An arginine stands out from one of the target's helices, its long, charged side chain next to a greasy patch of methionine, leucine and valine. The target is a chemotaxis phosphatase CheX-like domain-containing protein from Zhongshania, possibly just one domain of it, and the binder is a helical minibinder of 86 residues. All structures and outcomes here come from computation, and none was measured in an experiment.

Target: MSNKIIVPSQSSVSEMLSMLYGVEVDVDEVSSVNFSGVFIATFINDDGGTVAFCAADPSFVAYSGAALSMMPAGGAEDMIESGEFSKTSIDNFYEVINVCSRLLMSDSSMHLKLDKVLSPAEGEVVVNDFTASTTVGFSLKIPRYGVGKMAFCIS

Starting binder: MSYEPQELVVLFFKFVAENLDIFTPLGLKKIVNRKKELLENYISSLSPEQKEEVLRILVEIREDAEDKFGEFSSELRELEEMVEEN

The predicted pose of the binder on its target:
């Protein structure tokens, strides 16, 4: 059995989110990732160790979460501008990343699960203490909402 | 990516059936509620074969959710009825 974690591709992210939202989501891979001011979703192994995380800018959190419940785009834009995110928006973002967690796994890969979502302030420790072997970042437009950026950091 | 919207809905339910273990009851309910609205919009576009497939998948999800969580989602039952009635 392999202990590796699967690295998501542009096409796998596009397919997963398109399936989730029922509409084509165009995804571009980006060459660099900004870890300032990002929300962090952590993935843990069976021993409770953090083995990967997703970093998402406020726009991705707001738009991906709003799209999940078909909430008005204006509410998402207000959260991005204020920096204050409702529990509903964070819970929706959690479920979007939960669906995406299957991109990190195959039948023969390491088992992992989504643990929790951390605010930008809470996530600084995770980012600073994590040694990533691979980082892949994406920019994508969520139709009827807007553009967000997110990345996977994998140990 | 060149899927029709109704095909994406079918693929989503296949994903849920195959990956039920990642969801909590609340998470599953949230995801299923999203698809109820989408399915309502596309139900008339499904072929008879697609309707049979969707119904089989929904029954599978409901039965597995009942085994895992001890109850089933009324949203899943509503989707089954929608497919059966159209």
């Amino acid at each position: 059995m392999s202990n590796k974690i699967i690295v998501p591709s542009q096409s796998s992210v596009s397919e997963m989110l398109s399936m989730l939202y029922g509409v084509e989501v165009d995804v571009d891979e980006v060459s660099s990732v900004n870890f300032s001011g990002v929300f962090i979703a952590t993935f843990i192994n069976d021993d409770g160790g953090t083995v990967a995380f997703c970093a998402a800018d406020p726009s991705f959190v707001a738009y991906s979460g709003a799209a999940l419940s078909m909430m008005p785009a204006g509410g998402a834009e207000d959260m991005i501008e204020s920096g204050e995110f409702s529990k509903t928006s964070i819970d929706n973002f959690y479920e979007v990343i939960n669906v995406c967690s299957r991109l990190l796994m195959s039948d023969s890969s390491m088992h992992l699960k989504l643990d929790k979502v951390l605010s930008p302030a809470e996530g600084e420790v995770v980012v600073n203490d994590f040694t990533a072997s691979t980082t892949v970042g994406f920019s994508l437009k969520i139709p009827r909402y807007g553009v967000g950026k997110m990345a996977f950091c994998i140990s | 990516m060149s899927y029709e919207p109704q095909e994406l809905v079918v693929l989503f339910f296949k994903f849920v059936a195959e990956n039920l273990d990642i969801f909590t009851p609340l998470g599953l309910k949230k995801i299923v509620n999203r698809k109820k609205e989408l399915l309502e919009n596309y139900i008339s576009s499904l072929s008879p074969e697609q309707k049979e497939e969707v119904l089989r998948i929904l029954v599978e999800i409901r039965e597995d959710a009942e085994d895992k969580f001890g109850e089933f989602s009324s949203e899943l039952r509503e989707l089954e009825e929608m497919v059966e009635e159209n």

That arginine is Arg102. The binder's first helix reaches it and the patch around the target's Met19, Leu20 and Val99, while its second helix runs past the target's Leu68, Met70 and Asn92. Each variant is made from the running best, initially the starting binder, and compared with it. Changes always name binder residues.

The first variant is Ala17Gln + Gly27Thr. Ala17 has no lasting contact with the target, and Gly27 only grazes the target's Glu95. It scores far below the start. Thr27 hydrogen-bonds to Glu95 and Gln17 reaches nothing, while the binder's Ile22 loses side-chain packing with the target's Asn98 and its Ile31 leaves Leu68. The binder may sit differently, but neither change can be singled out.

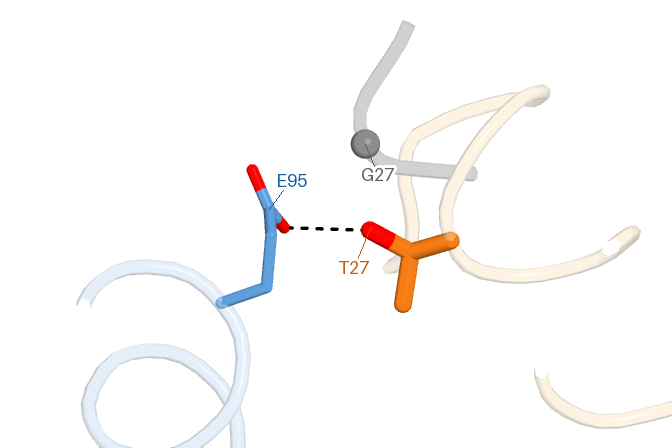
Gly27Thr beside the target's Glu95, with the old side chain gray, the new one orange and target residues blue, as in all the close-ups. In every panel, a dashed line is a polar contact in that particular model; the discussion ignores those that don't recur across predictions.

In Lys30Tyr + Ile31Ala, the lysine being replaced hydrogen-bonds to the target's Asn92, and the isoleucine rests against Leu68. Computed binding goes down sharply. Tyr30 lies along the target's Leu68 and Ser69 without the Asn92 bond, and Ala31 just brushes Leu20. Losing both a polar anchor and hydrophobic bulk plausibly outweighs the ring's new contacts.

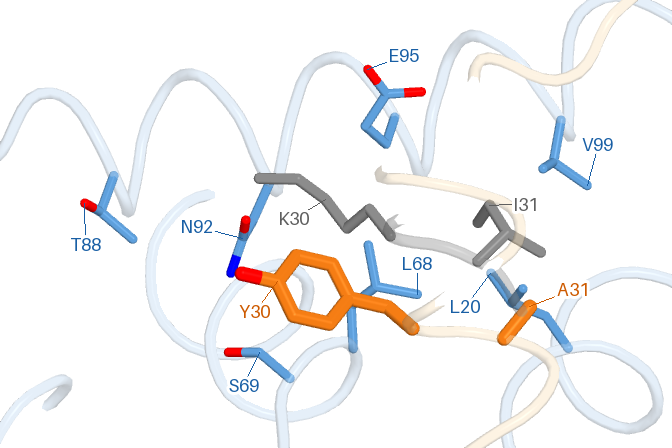
Lys30Tyr + Ile31Ala with the target's Leu20, Leu68, Ser69, Asn92 and neighbors.

Next is Leu8Met + Lys30Tyr. On the first helix, Leu8 nestles against the target's Ser18, Gly22 and Val23, while Lys30 has its bond to Asn92. This variant scores far below the start. The model cannot place the binder reliably, so there are no contacts from which to draw a reason.

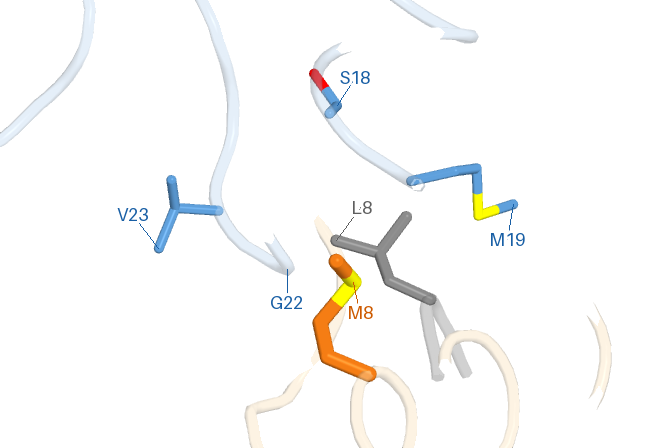
Leu8Met near the target's Ser18, Met19, Gly22 and Val23.

Met1Lys + Ile22Tyr + Gly27His + Lys30His alters the terminal methionine, which touches the target's Glu15, and Ile22, which meets Asn98 and Arg102 and bonds to Asn98 through its backbone. It also replaces the glycine near Glu95 and the lysine at Asn92. The binder is predicted to bind much more weakly. Its position is again too uncertain to interpret, and the cause remains unknown.

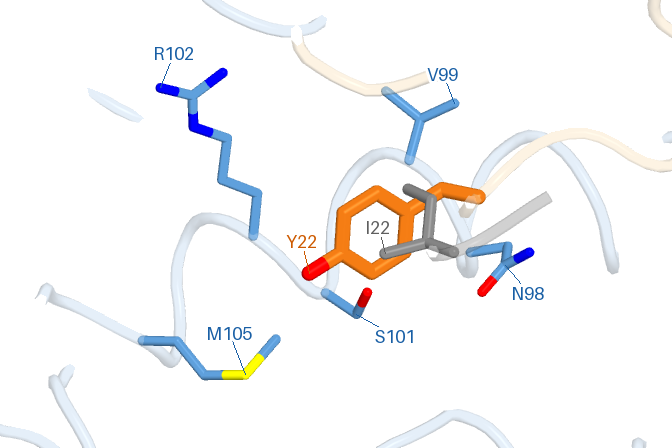
Ile22Tyr among the target's Asn98, Val99, Ser101, Arg102 and Met105.

Met1Phe + Ile22Val revisits the binder's contacts with Glu15 and with Asn98 and Arg102. The pair is expected to hurt. Phe1 settles against the target's Ser18 and Glu24. Val22 keeps the backbone bond and the Arg102 contact but no longer presses on Asn98, and the binder's Ile31 moves from Leu68 to Leu20. The shorter valine may fill its place less well, though the phenylalanine could also be responsible.

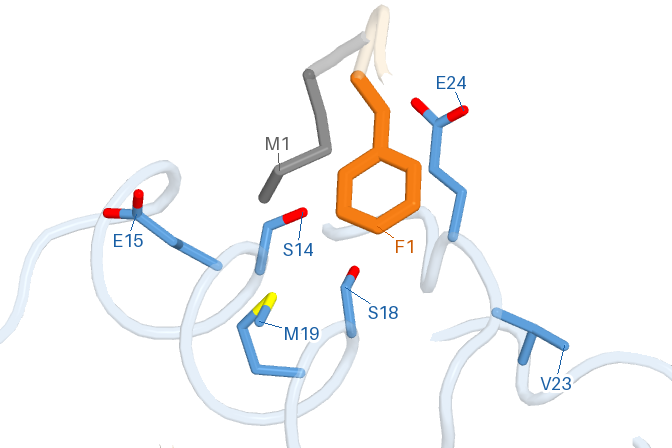
Met1Phe with the target's Glu15, Ser18, Glu24 and surrounding residues.

Met1Ser + Phe12His + Pro25Glu + Arg34Ile spans both helices. Met1 touches the target's Glu15, Phe12 covers Met19 and Leu20, and Pro25 makes no regular contact. Arg34 bonds to the backbone of the target's Tyr21 and Ala67 and lies over Leu68 and Met70, close to Arg144. Computed binding goes up, and this becomes the running best.

His12 now hydrogen-bonds to the backbone of the target's Met19, and Ile34 fits against Tyr21, Leu68 and Met70; Ser1 and Glu25 hold no contact. Elsewhere, the binder's Asp21 forms a salt bridge with Arg102, its Thr24 bonds to Glu95 and its Phe15 reaches Leu20, while Leu8 lets go. Replacing a positive charge near Arg144 with a hydrocarbon suited to that greasy surface is an attractive explanation, but the four changes share the credit.

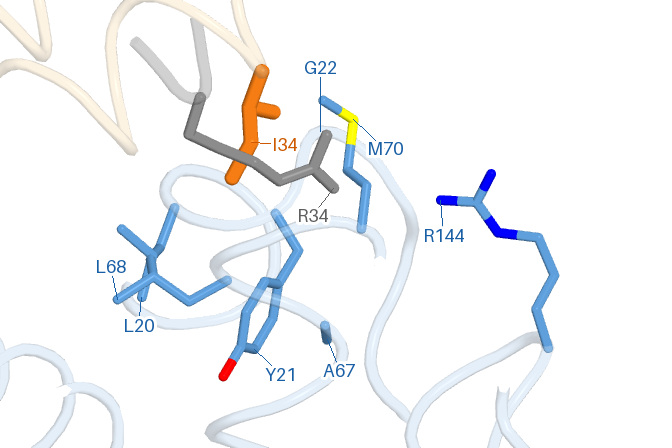
Arg34Ile with the target's Tyr21, Ala67, Leu68, Met70 and Arg144.

Leu8Met + Lys30Tyr is now made on this new background, where Leu8 is out of contact and Lys30 touches the target's Leu68 and bonds to Asn92. The variant is predicted to bind more tightly, and both changes are carried forward. Tyr30 keeps a hydrogen bond to Asn92 and spreads over Leu68 and Ser69, while Met8 only skims Met19. Tyrosine can offer a broad ring and a polar tip together, which probably suits this mixed surface. The same pair fared very badly on the starting binder, so its value depends on the surrounding sequence.

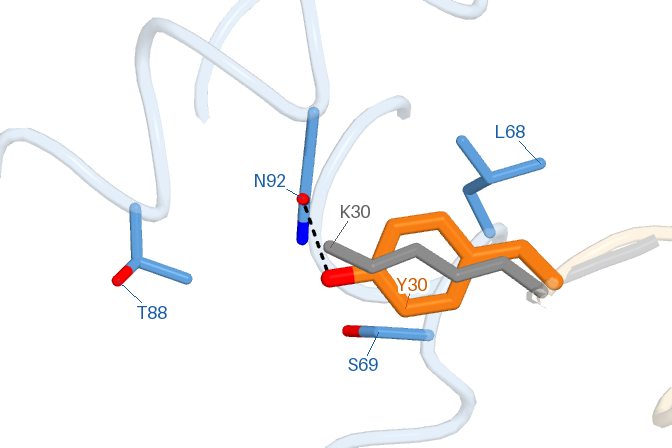
Lys30Tyr facing the target's Leu68, Ser69, Thr88 and Asn92.

Ser2Glu + Gly27Ala replaces a serine with no stable partner and the glycine at the edge of the target's Glu95. It scores level with the running best, which stays. Glu2 finds no partner either, and Ala27 rests on Glu95, a contact apparently too small to matter.

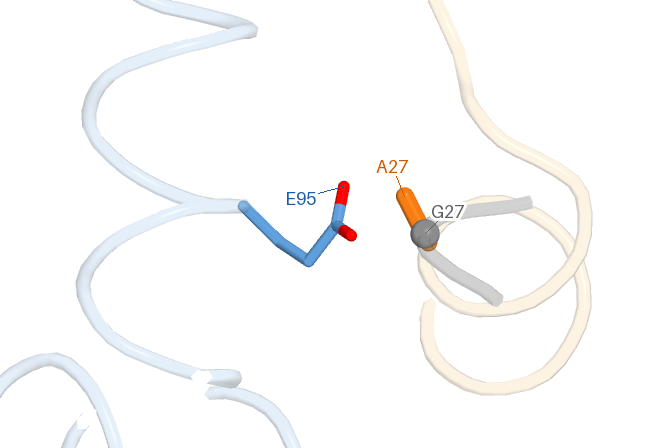
Gly27Ala next to the target's Glu95.

With Phe23Gly + Tyr30Met, the residues at stake are a loop phenylalanine on the target's Val99 and the tyrosine at Leu68, Ser69 and Asn92. Computed binding goes down. Gly23 gives up Val99 and hardly reaches Asn98. Met30 keeps the tyrosine's neighbors and adds Glu95, but loses the Asn92 hydrogen bond, and the binder's Glu18 takes over from Asp21 at Arg102. Either the missing ring at 23 or the missing hydroxyl at 30 could explain the drop.

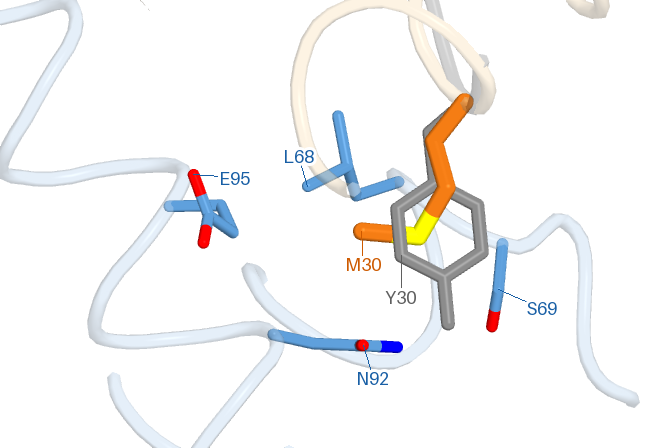
Tyr30Met with the target's Leu68, Ser69, Asn92 and Glu95.

His12Ile + Ile34Trp exchanges the histidine bonded to the target's Met19 backbone and the isoleucine against Tyr21, Leu68 and Met70. This is expected to hurt a great deal. Ile12, whose side chain cannot hydrogen-bond, touches only the target's Gly22. Trp34 bonds to the Tyr21 backbone but loses Leu68, and the binder's Tyr30 and Lys35 lose their bonds to Asn92 and Met19. The bulky indole may displace the second helix, compounding the loss at position 12.

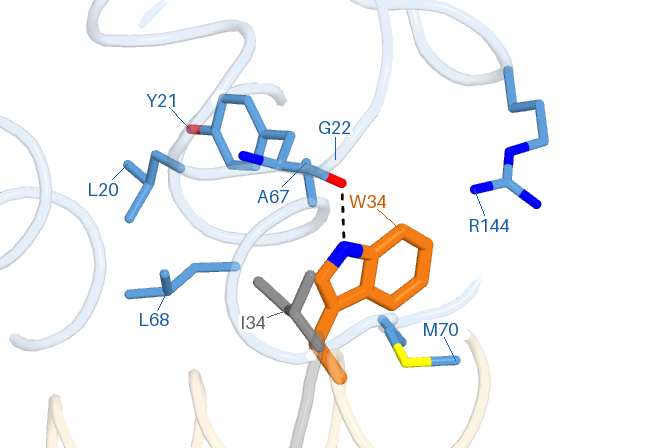
Ile34Trp with the target's Tyr21, Leu68, Met70 and nearby residues.

In Phe23Trp + Leu26Met, the outgoing phenylalanine sits on the target's Val99 and the leucine on Glu95. The result scores below the running best. Trp23 reaches Leu20 as well as Val99, whereas Met26 almost loses Glu95. The larger ring may crowd its site, or the flexible methionine may pack less well; extra contact is no guarantee of a gain.

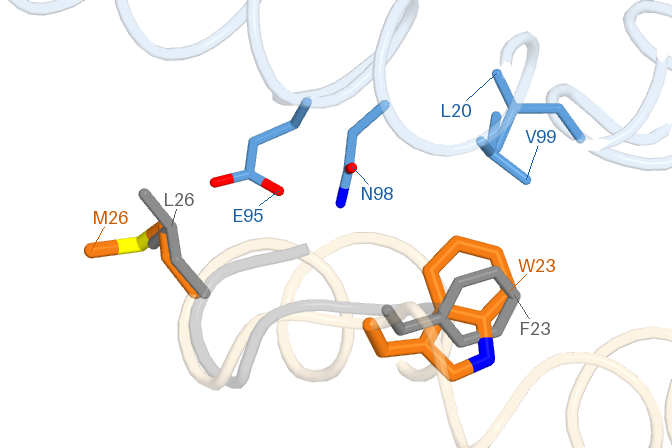
Phe23Trp + Leu26Met near the target's Leu20, Glu95, Asn98 and Val99.

Lys35Ala + Glu37Tyr lies farther along the second helix. Lys35 hydrogen-bonds to the backbone of the target's Met19 and Leu20, and Glu37 lightly brushes Met70 and Arg144. Tighter binding is predicted, and this is the new running best. Ala35 makes no contact, but Tyr37 lies against Met70, and the binder's Met8 settles onto Ser18, Gly22 and Val23 as His12 eases off Met19. Aromatic rings pair well with methionine, and the lysine's bonds may have been worth little after the cost of shedding water. The two effects cannot be separated.

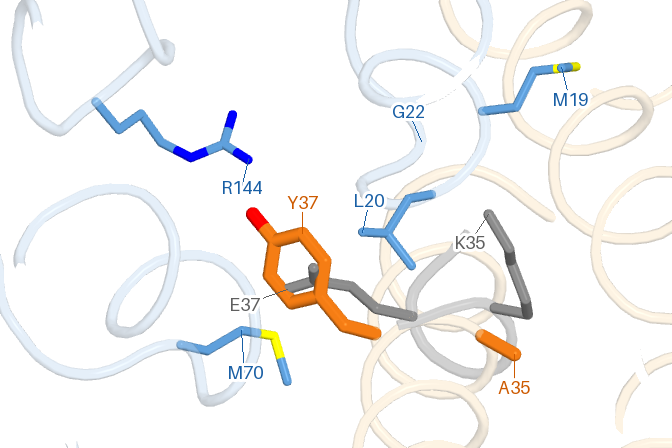
Lys35Ala + Glu37Tyr with the target's Met19, Leu20, Gly22, Met70 and Arg144.

Leu26Ile + Gly27Thr concerns two neighbors of the target's Glu95, the leucine leaning on it and the glycine scarcely in reach. Computed binding is about unchanged, and the pair is not kept. Ile26 retains the contact and Thr27 adds a hydrogen bond, perhaps offset because the binder's Phe15 leaves Val99 and its Ile34 leaves Tyr21.

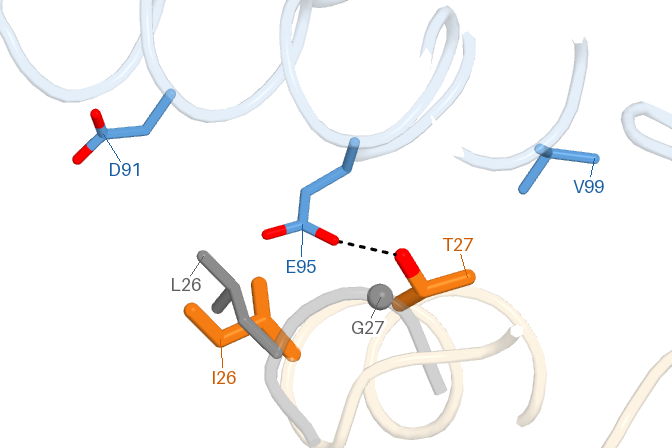
Leu26Ile + Gly27Thr beside the target's Asp91, Glu95 and Val99.

Glu71Ala + Glu85Asn changes a loop residue and one in the fourth helix, neither in regular contact with the target. The variant scores about the same and is set aside. The replacements also stay clear of the interface, which likely explains the indifference.

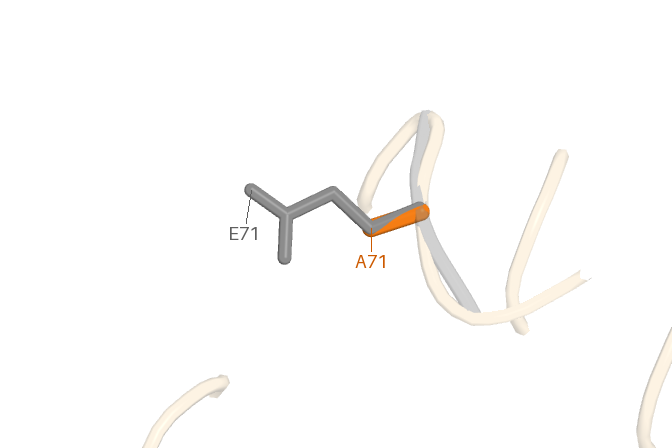
Glu71Ala, with no target residue close enough to be drawn.

Asn19Ser + Phe23Trp + Tyr30Ser + Leu38Arg alters the binder's hydrogen bonds to Arg102 and Asn92, from Asn19 and Tyr30, along with Phe23 on the target's Val99 and Leu38 on its Gly22. Predicted binding is far weaker. Ser19 hardly reaches Arg102, Ser30 keeps only Leu68, and the binder's Leu26 leaves Glu95. Trp23 again adds Leu20, and Arg38 bonds to the Gly22 backbone. The serines seem too short to preserve the old bonds, though tryptophan has appeared in a weaker variant before.

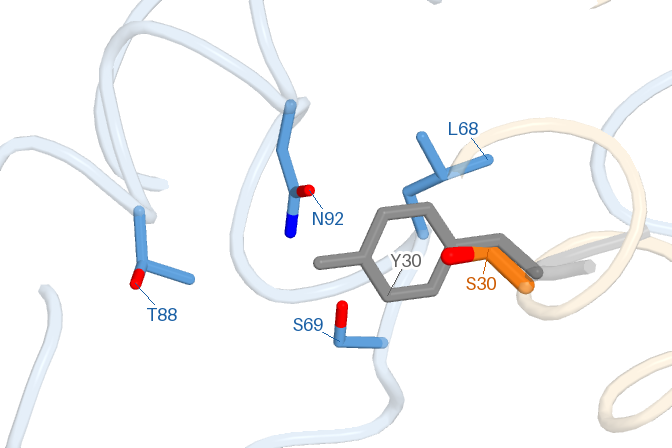
Tyr30Ser opposite the target's Leu68, Ser69, Thr88 and Asn92.

Gly27Thr + Met82Ile pairs the glycine near the target's Glu95 with a methionine that makes no contact. It is expected neither to help nor to hurt, so the running best stands. Thr27 bonds to Glu95, Ile82 touches nothing on the target, and the binder's Ile34 again loses Tyr21, suggesting an even trade.

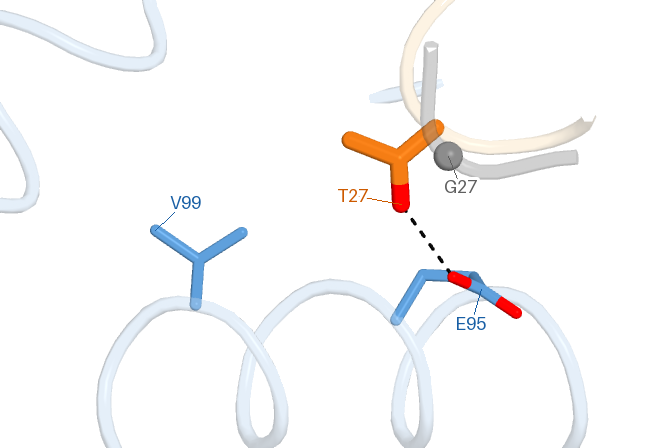
Gly27Thr with the target's Glu95 and Val99.

In Ser2Lys + Ile43Ala, the serine now grazes the target's Glu24, and the isoleucine has no partner on the target. Computed binding holds steady, and neither change is adopted. The backbone of Lys2 bonds to Glu24, the binder's Ser1 bonds there too, and Ala43 stays out of contact. Bonds from a presumably mobile chain end may be worth little.

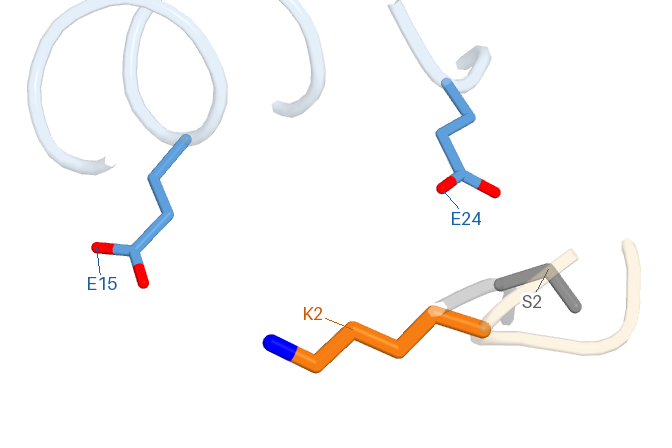
Ser2Lys near the target's Glu15 and Glu24.

Ser2Lys + Gly27Thr combines the positions that brush the target's Glu24 and Glu95. It scores on a par with the running best and is not kept. Lys2 forms a salt bridge with the target's Glu15 and a backbone bond to Glu24, and Thr27 bonds to Glu95. These polar contacts probably do little more than replace bonds to water.

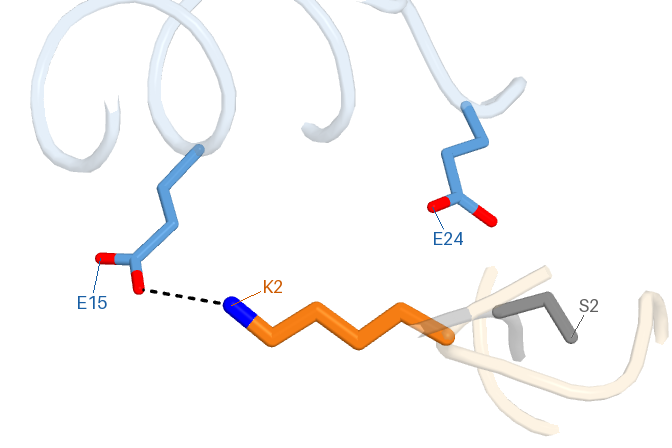
Ser2Lys with the target's Glu15 and Glu24.

The overall best is therefore the variant that introduced Lys35Ala + Glu37Tyr, which also carries Met1Ser, Leu8Met, Phe12His, Pro25Glu, Lys30Tyr and Arg34Ile. It scores far above the start, and its interface is modelled with confidence.

Final binder: SSYEPQEMVVLHFKFVAENLDIFTELGLKYIVNIAKYLLENYISSLSPEQKEEVLRILVEIREDAEDKFGEFSSELRELEEMVEEN

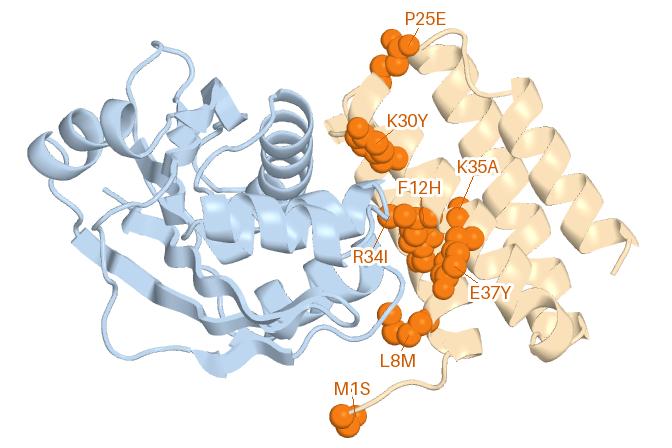
The whole final complex, with the target pale blue, the binder pale orange and side chains that differ from the start as orange spheres.

The predictions favor a binder that covers two hydrophobic areas and makes hydrogen bonds at their edges. For the target's Met16, Met19, Leu20 and Val99, that means phenylalanines at binder positions 15 and 23 and isoleucine at 31, with methionine at 8 beside the target's Val23. For its Tyr21, Leu68 and Met70, it means a medium-sized hydrophobic residue at 34, flanked by tyrosines at 30 and 37. The polar links run from the binder's His12 to the target's Met19 and Leu20 backbone, from Tyr30 to Asn92, from Asn19 and Asp21 to Arg102, from the Ile22 backbone to Asn98, and from Thr24 to Glu95.

The predictions lean against a positive charge at 34 near the target's Arg144, tryptophan at 23 or 34, smaller side chains at 19, 22, 23, 30 or 31, and loss of hydrogen bonding at 12 or 30. Extra polar contacts from positions 2 and 27 bring no computed gain. Since every variant combines changes, these preferences are inferences, and each may depend on the rest of the binder.